# Reshaping a minibinder for a hemerythrin-like protein

Picture a methionine on a helical surface, a long, flexible, greasy side chain among small alanines. It was the landmark of our site on the target, a hemerythrin-like domain-containing protein from Flexivirga.

Here was the target sequence: MDQKNIDDVPTAIEIVGAVTAQHGMIRAAFHAAKTGSEKDQEVATERLLRLLAMHEAAEQLTVHPSLAHAGGGPVGVGDDRMAEERQTVQLIERLQELDHGSYEYNMQLALLEEAVTHHATAEESSELPLFGELGATERMRIGQALHAVATAVEGECPIEYGTFSTMVRDSTTWLAG

And here was the starting binder, 63 residues long: MSEEERLYRAGLEVIEEMERRGASKVVITILRAALEQSYREGEEAGALTAYRIIKRQYEDFLR

Predicted starting complex, target first:
Amino acid sequence: MDQKNIDDVPTAIEIVGAVTAQHGMIRAAFHAAKTGSEKDQEVATERLLRLLAMHEAAEQLTVHPSLAHAGGGPVGVGDDRMAEERQTVQLIERLQELDHGSYEYNMQLALLEEAVTHHATAEESSELPLFGELGATERMRIGQALHAVATAVEGECPIEYGTFSTMVRDSTTWLAG
Amino acid sequence: MSEEERLYRAGLEVIEEMERRGASKVVITILRAALEQSYREGEEAGALTAYRIIKRQYEDFLR
């Protein structure tokens, strides 16, 4: 992880905004994947799945552990989020087996979008309110991870397209290093 | 000028004001990326969503 400037530690409000903005990036990527020709859908889907993998890795490395340390939270909330993440992986891997532009592909993409939207909404309602309890180190780590994802999306992405599980693992290694 | 472009330009103005007021450079980069991608890939609905997120973040930042 590249540490740039210790003066640049986001506030709790700022990291809530950063997470929410990256959820917005994911919604826009879904829109691109649903529209256009079969070839355009393939390119947009690869971009969507790279973004999802990098965002998930960032949250798994920073947000989820930080909130576990900051406080207990409601019983079962963390387990519910992990179950949603596992289901999302299965939906994505099924999507990757389908022909772009087929009826089955479009149905699977819609199911994935619903699952991801539900997960993001649940995070925003149950986890982001807890960010006020995070210390400066935790806020900096979250900010740096999300910043790396945003930069990769705009520039040269270091994550090669592959199975979703592989992309998450590669993203985790990249963000940890 | 299209509505997508108008929303994009309005979002940039909000981000620039946040930057002038000392918002985290890390967060400013994330907001810019979200606005740019939403404009490029989200058409009008994506641009509106990005603008609303950025505007709400600015309002919260001012508190």

That methionine was the target's Met25, and the binder approached it mainly with its second and third helices. Every structure and binding effect you will meet here was computed, and none was measured.

## E36D and E41Q

We began with the binder's Glu36, which grazed target Glu154, and Glu41, which rested on target Ala32 and formed a salt bridge with Arg47. The E36D/E41Q variant's predicted engagement with the target faded sharply. It could not be placed reliably. Glutamine removed the bridge's negative charge, which may have mattered, but aspartate also shortened the other side chain.

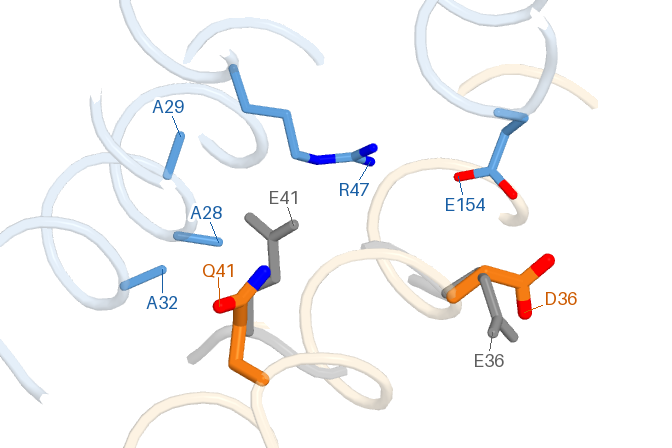
E41Q and E36D near target Ala32, Arg47 and Glu154, with old side chains gray, new ones orange and target residues blue. Here and below, any dashes link polar atoms that lie close in one sampled model; only those that persist from model to model count as bonds in the text.

## S24P and I53K

The binder's loop residue Ser24 hydrogen-bonded to target Asp8 and Glu14 and touched Pro10, while Ile53 lay against target Thr20 and Ala21. What S24P and I53K did, basically, was slash predicted binding. No dependable complex emerged. Proline lacks both a hydroxyl and a backbone NH, and lysine brought charge to a largely nonpolar contact, so either could have been responsible.

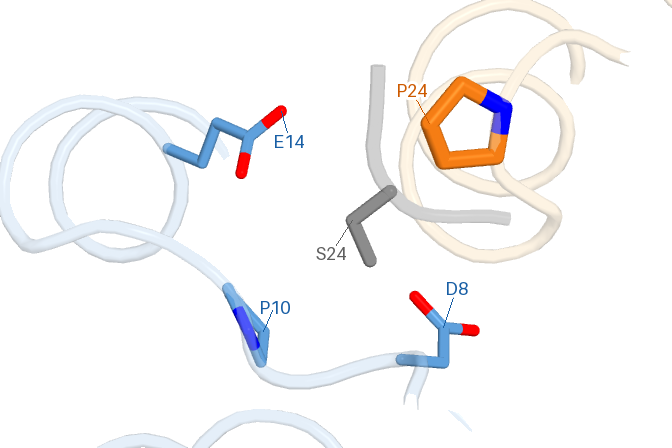
S24P overlaid on the earlier pose, beside target Asp8, Pro10 and Glu14.

## A34V and F61I

Binder Ala34 nestled against target Ala21 and Met25, and Phe61 only brushed target Ile13 and Glu14. With A34V and F61I, the variant was predicted to bind far less strongly than the running best. Its position was uncertain. Valine branches right beside the backbone, perhaps awkwardly here, though losing phenylalanine might equally have unsettled the binder.

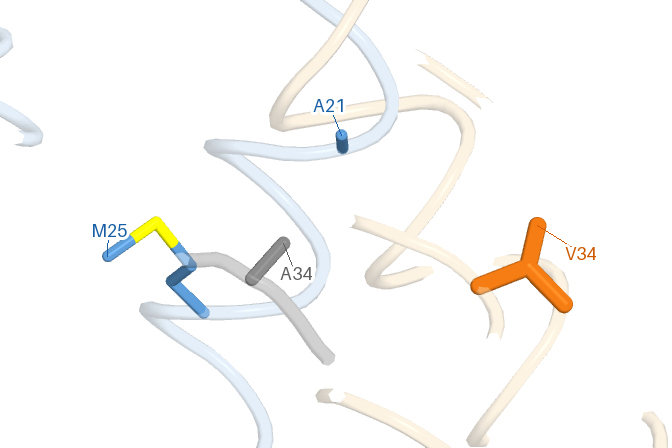
A34V overlaid on the earlier pose, near target Ala21 and Met25.

## L31A and E41V

Binder Leu31 skimmed target Gly17 and Ala21, and Glu41 still paired with target Arg47. The binder with L31A and E41V badly underperformed the running best in the prediction. Ala31 made no lasting contact, and Val41 kept target Ala32 but lost the salt bridge. Contacts also shifted along the binder's second helix, suggesting that the pair had changed how it sat.

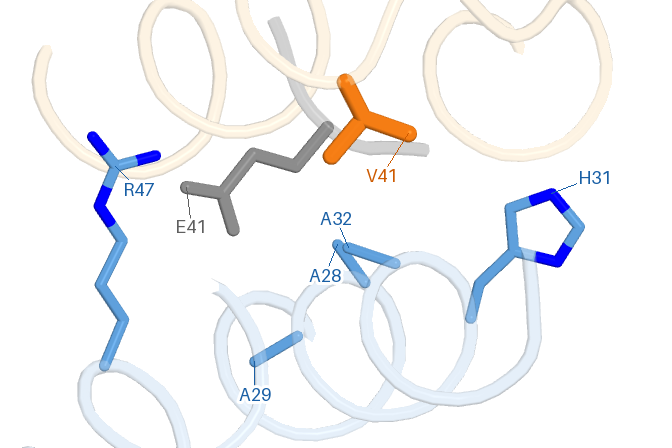
E41V among target Ala28, His31, Ala32 and Arg47.

## I53L and Q57R

On the binder's third helix, Ile53 met target Thr20 and Ala21, while Gln57 hydrogen-bonded to the backbone of target Ile13 and Gly17. Owing to I53L and Q57R, the modelled complex weakened greatly. Its geometry was too doubtful to read. Arginine may have been too long for that close backbone approach, or leucine the wrong shape.

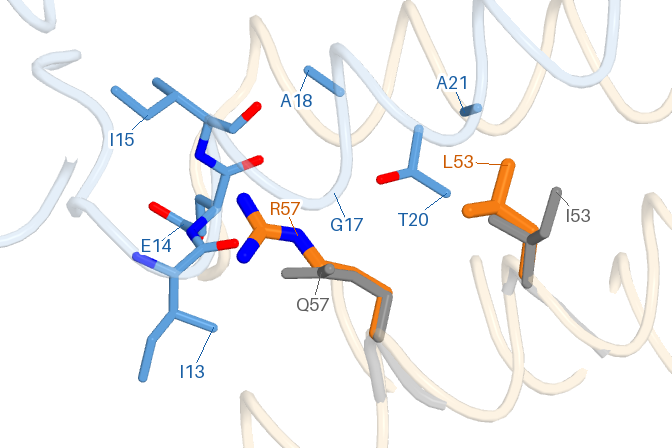
Q57R and I53L overlaid on the earlier pose, along target Ile13, Gly17, Thr20 and Ala21.

## E41Q and T49I

Next, E41Q came with T49I. Binder Glu41 contacted target Ala32 and Arg47, and Thr49 just reached target Arg27. This variant's expected engagement fell away steeply, leaving no trustworthy arrangement. Both designs containing Gln41 had now suffered, which cast suspicion on it without isolating it.

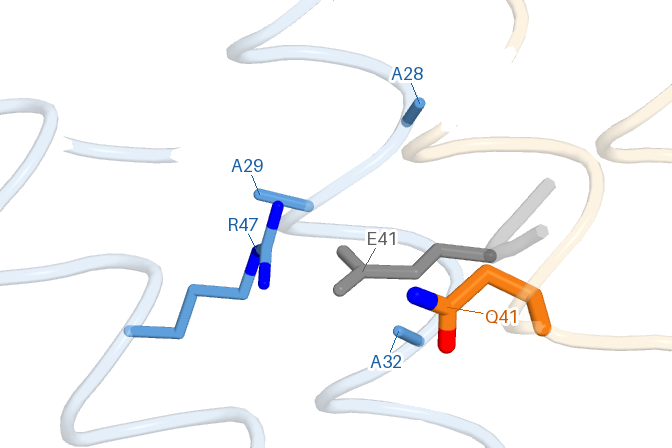
E41Q beside target Ala28, Ala29, Ala32 and Arg47.

## V27N

Here was a single substitution, at binder Val27, which leaned on target Pro10 and Glu14. What V27N did was cut predicted binding severely. The binder found no settled position. Presumably a polar amide was a poor replacement for valine's compact hydrocarbon.

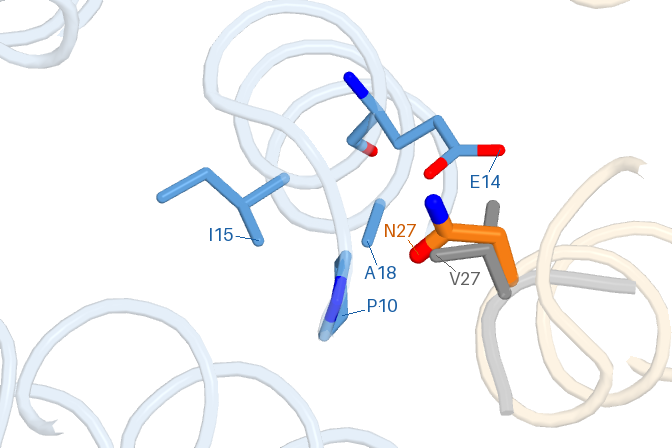
V27N overlaid on the earlier pose, near target Pro10, Glu14 and Ala18.

## V27I and E41L

V27I enlarged that binder valine over target Pro10 and Glu14, while E41L replaced the partner of target Arg47. Assessed for binding, the variant came out far weaker than the running best in the computation, with no credible placement. Keeping position 27 hydrophobic was not enough, although the accompanying loss of glutamate could have explained the result.

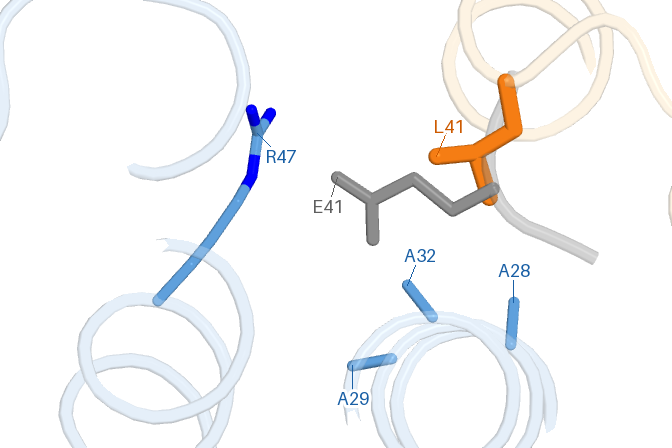
E41L facing target Ala28, Ala29, Ala32 and Arg47.

## Q37K and E43S

Binder Gln37 lay on target Met25 and hydrogen-bonded to its backbone, and Glu43 touched and hydrogen-bonded to target His31. The binder with Q37K and E43S was predicted to trail the running best by a wide margin. Its docking was unresolved. Lysine may have put charge on too greasy a patch, and serine may have fallen short of the histidine.

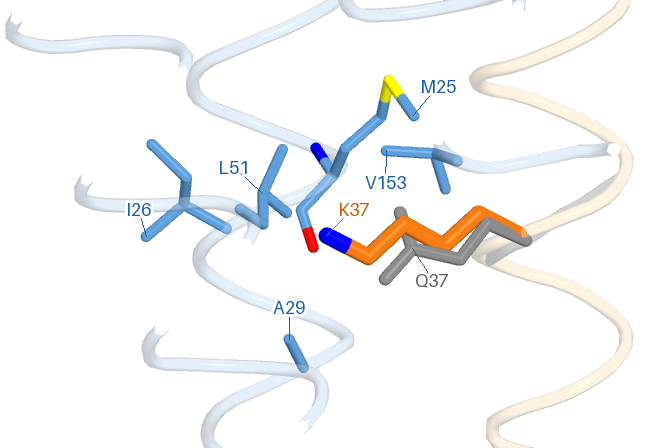
Q37K overlaid on the earlier pose, near target Met25, Ala29 and Val153.

## I30N

Binder Ile30 sat among target Ala18, Leu146 and His147. Owing to I30N, the predicted complex weakened drastically. No convincing bound structure remained. In this sequence, the amide apparently could not repay the loss of hydrophobic contact.

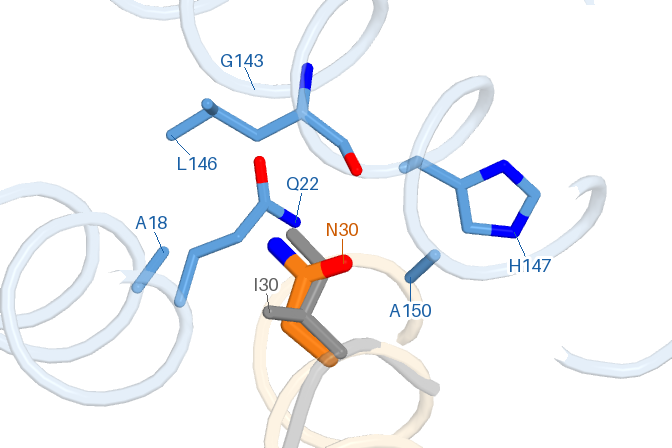
I30N overlaid on the earlier pose, among target Ala18, Gln22, Leu146 and His147.

## V26M

Binder Val26 touched target Asp8, Gly143 and His147, and its backbone hydrogen-bonded to Asp8. The V26M variant's predicted engagement intensified, and it became the running best. Methionine kept the backbone bond, Gly143 and His147, and reached target Pro10, Met140 and Gln144. Its longer, flexible chain probably filled space that valine had left open.

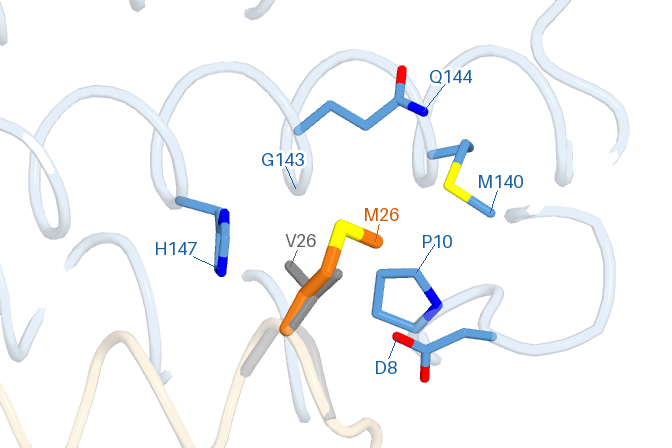
V26M among target Asp8, Pro10, Met140, Gly143, Gln144 and His147.

## I30N and Q37M

With Met26 in place, I30N returned alongside Q37M. Binder Ile30 had touched target Ala18, Leu146 and His147, and Gln37 had held target Met25. What the pair did was boost predicted binding, so both were carried forward.

Asn30 hydrogen-bonded to target Gln22 and the backbone of Leu146, while Met37 spread across target Met25, Ala29 and Val153. Binder Ser24 and Lys25 lost their bonds to target Asp8. Why had the same asparagine fared so differently? Plausibly, one or both new methionines held the helix where the amide could find its partners.

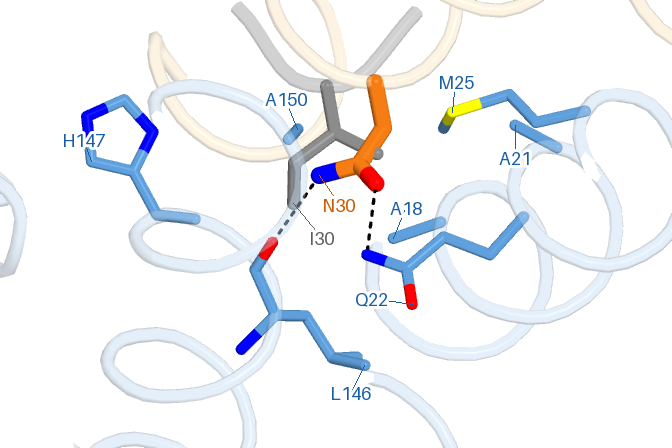
I30N surrounded by target Ala18, Gln22, Met25, Leu146 and Ala150.

## A33M and T49A

Binder Ala33 now touched target Met25 and Glu154, and Thr49 was only marginally in contact with target Arg27. With A33M and T49A, the variant was computed to bind more strongly than the running best, and replaced it. Met33 added target Val153, Ala49 settled against target Arg27, and binder Glu41 gained hydrogen bonds to target His31 and the Ala32 backbone. Extra nonpolar coverage and a closer approach may both have helped.

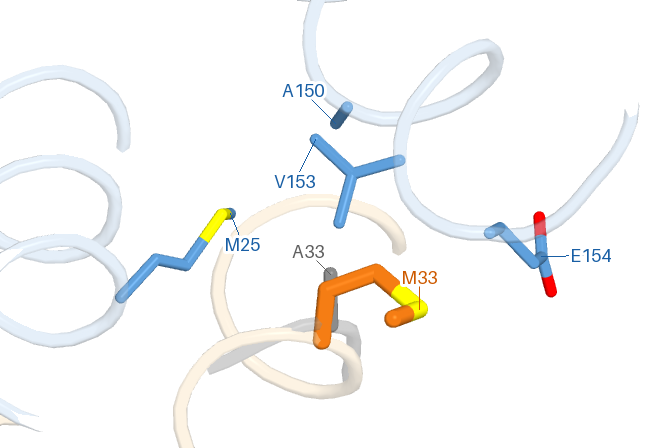
A33M against target Met25, Val153 and Glu154.

## E41Y and G46S

Besides those hydrogen bonds to target His31 and Ala32, binder Glu41 rested on target Ala28, while Gly46 hardly met target Arg27. The binder with E41Y and G46S roughly matched the running best in predicted binding, and neither substitution was kept. Tyr41 traded the glutamate's contacts for target Arg47, and Ser46 stayed peripheral. An aromatic ring against arginine may have compensated, so glutamate was not indispensable in this background.

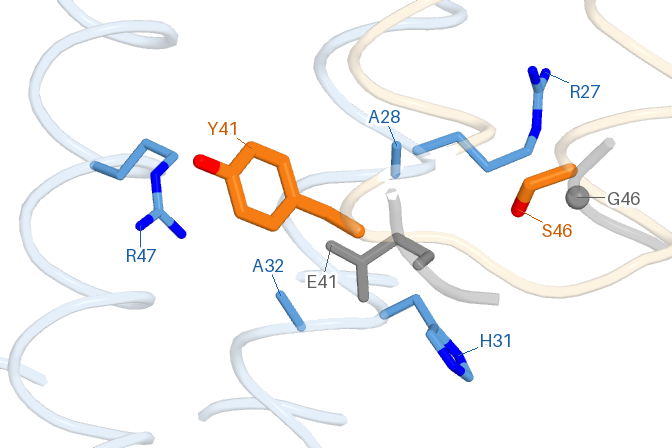
E41Y and G46S near target Arg27, His31, Ala32 and Arg47.

## A34M and G46I

Binder Ala34 touched target Ala21, and Gly46 still offered target Arg27 almost nothing. Owing to A34M and G46I, the modelled complex strengthened, giving a new running best. Met34 extended to target Gly24, and Ile46 covered target Ala28 and His31. Both likely filled gaps over small residues, and unbranched methionine may have fitted where valine had not, though neither was tested alone.

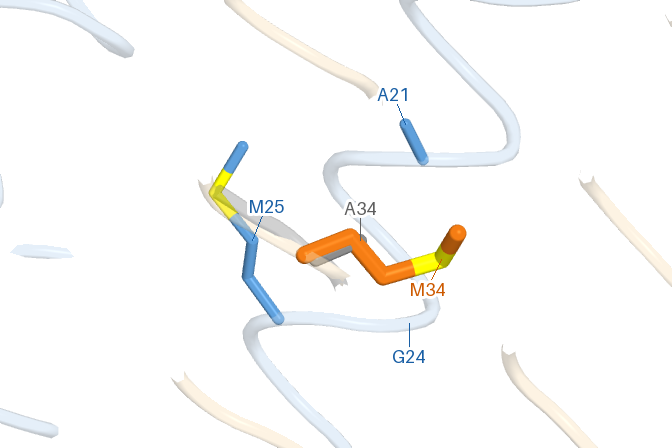
A34M beside target Ala21, Gly24 and Met25.

## M33Y and A49W

Binder Met33 contacted target Met25, Val153 and Glu154, and Ala49 met target Arg27. With M33Y and A49W, predicted engagement remained about steady, and the running best stayed. Tyr33 kept Glu154 but exchanged Met25 and Val153 for target Ala150, while Trp49 still touched only Arg27. Binder Met34 picked up target Met25, but binder Arg40 came near the like-charged target Arg47. The added bulk seemed to rearrange contacts without net gain.

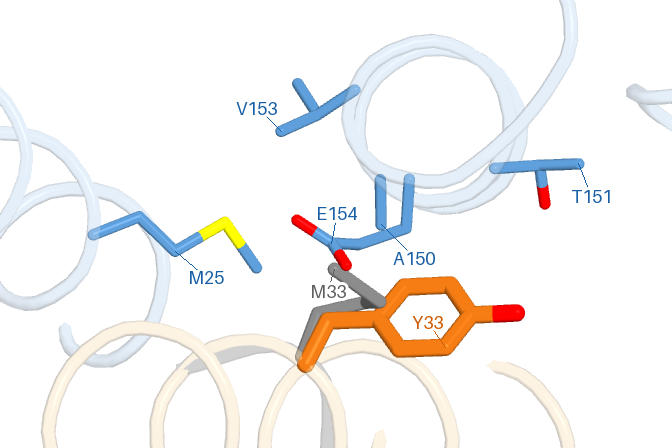
M33Y near target Met25, Ala150, Val153 and Glu154.

## What this target wants

The best design carried V26M, I30N, A33M, A34M, Q37M, G46I and T49A. It was predicted to bind far better than the start, with a confidently modelled interface.

Here was its sequence: MSEEERLYRAGLEVIEEMERRGASKMVITNLRMMLEMSYREGEEAIALAAYRIIKRQYEDFLR

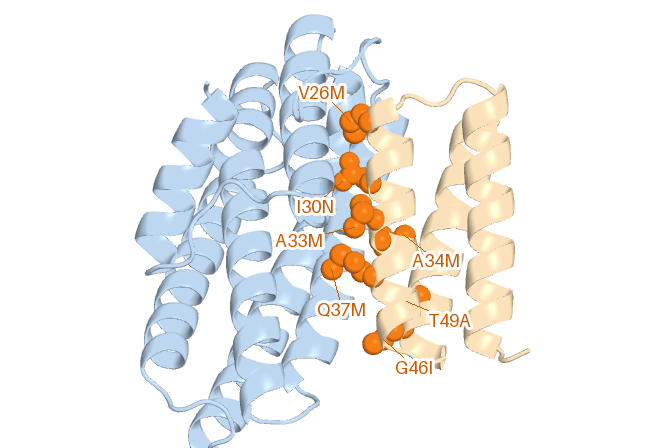
The final complex, with the target pale blue, the binder pale orange and the substituted side chains as orange spheres.

So what did the predictions favor? Above all, they favored flexible hydrophobic side chains on the binder's second helix: methionine at 26, between target Pro10 and His147, and at 33, 34 and 37, around target Ala21, Met25 and Val153. Asparagine at binder position 30 suited target Gln22 and the Leu146 backbone, but only with Met26 and Met37 present. Near target Arg27, Ala28 and His31, the preferred binder had isoleucine at 46, alanine at 49 and glutamate at 41.

The predictions also favored keeping the binder's Ser24, Val27, Glu43, Ile53 and Gln57. They argued against asparagine at 27 and, less certainly because those substitutions came in pairs, against proline at 24, valine at 34, positive charge at 37, 53 or 57, and glutamine, valine or leucine at 41. Large aromatics at 33 and 49 together brought no predicted advantage.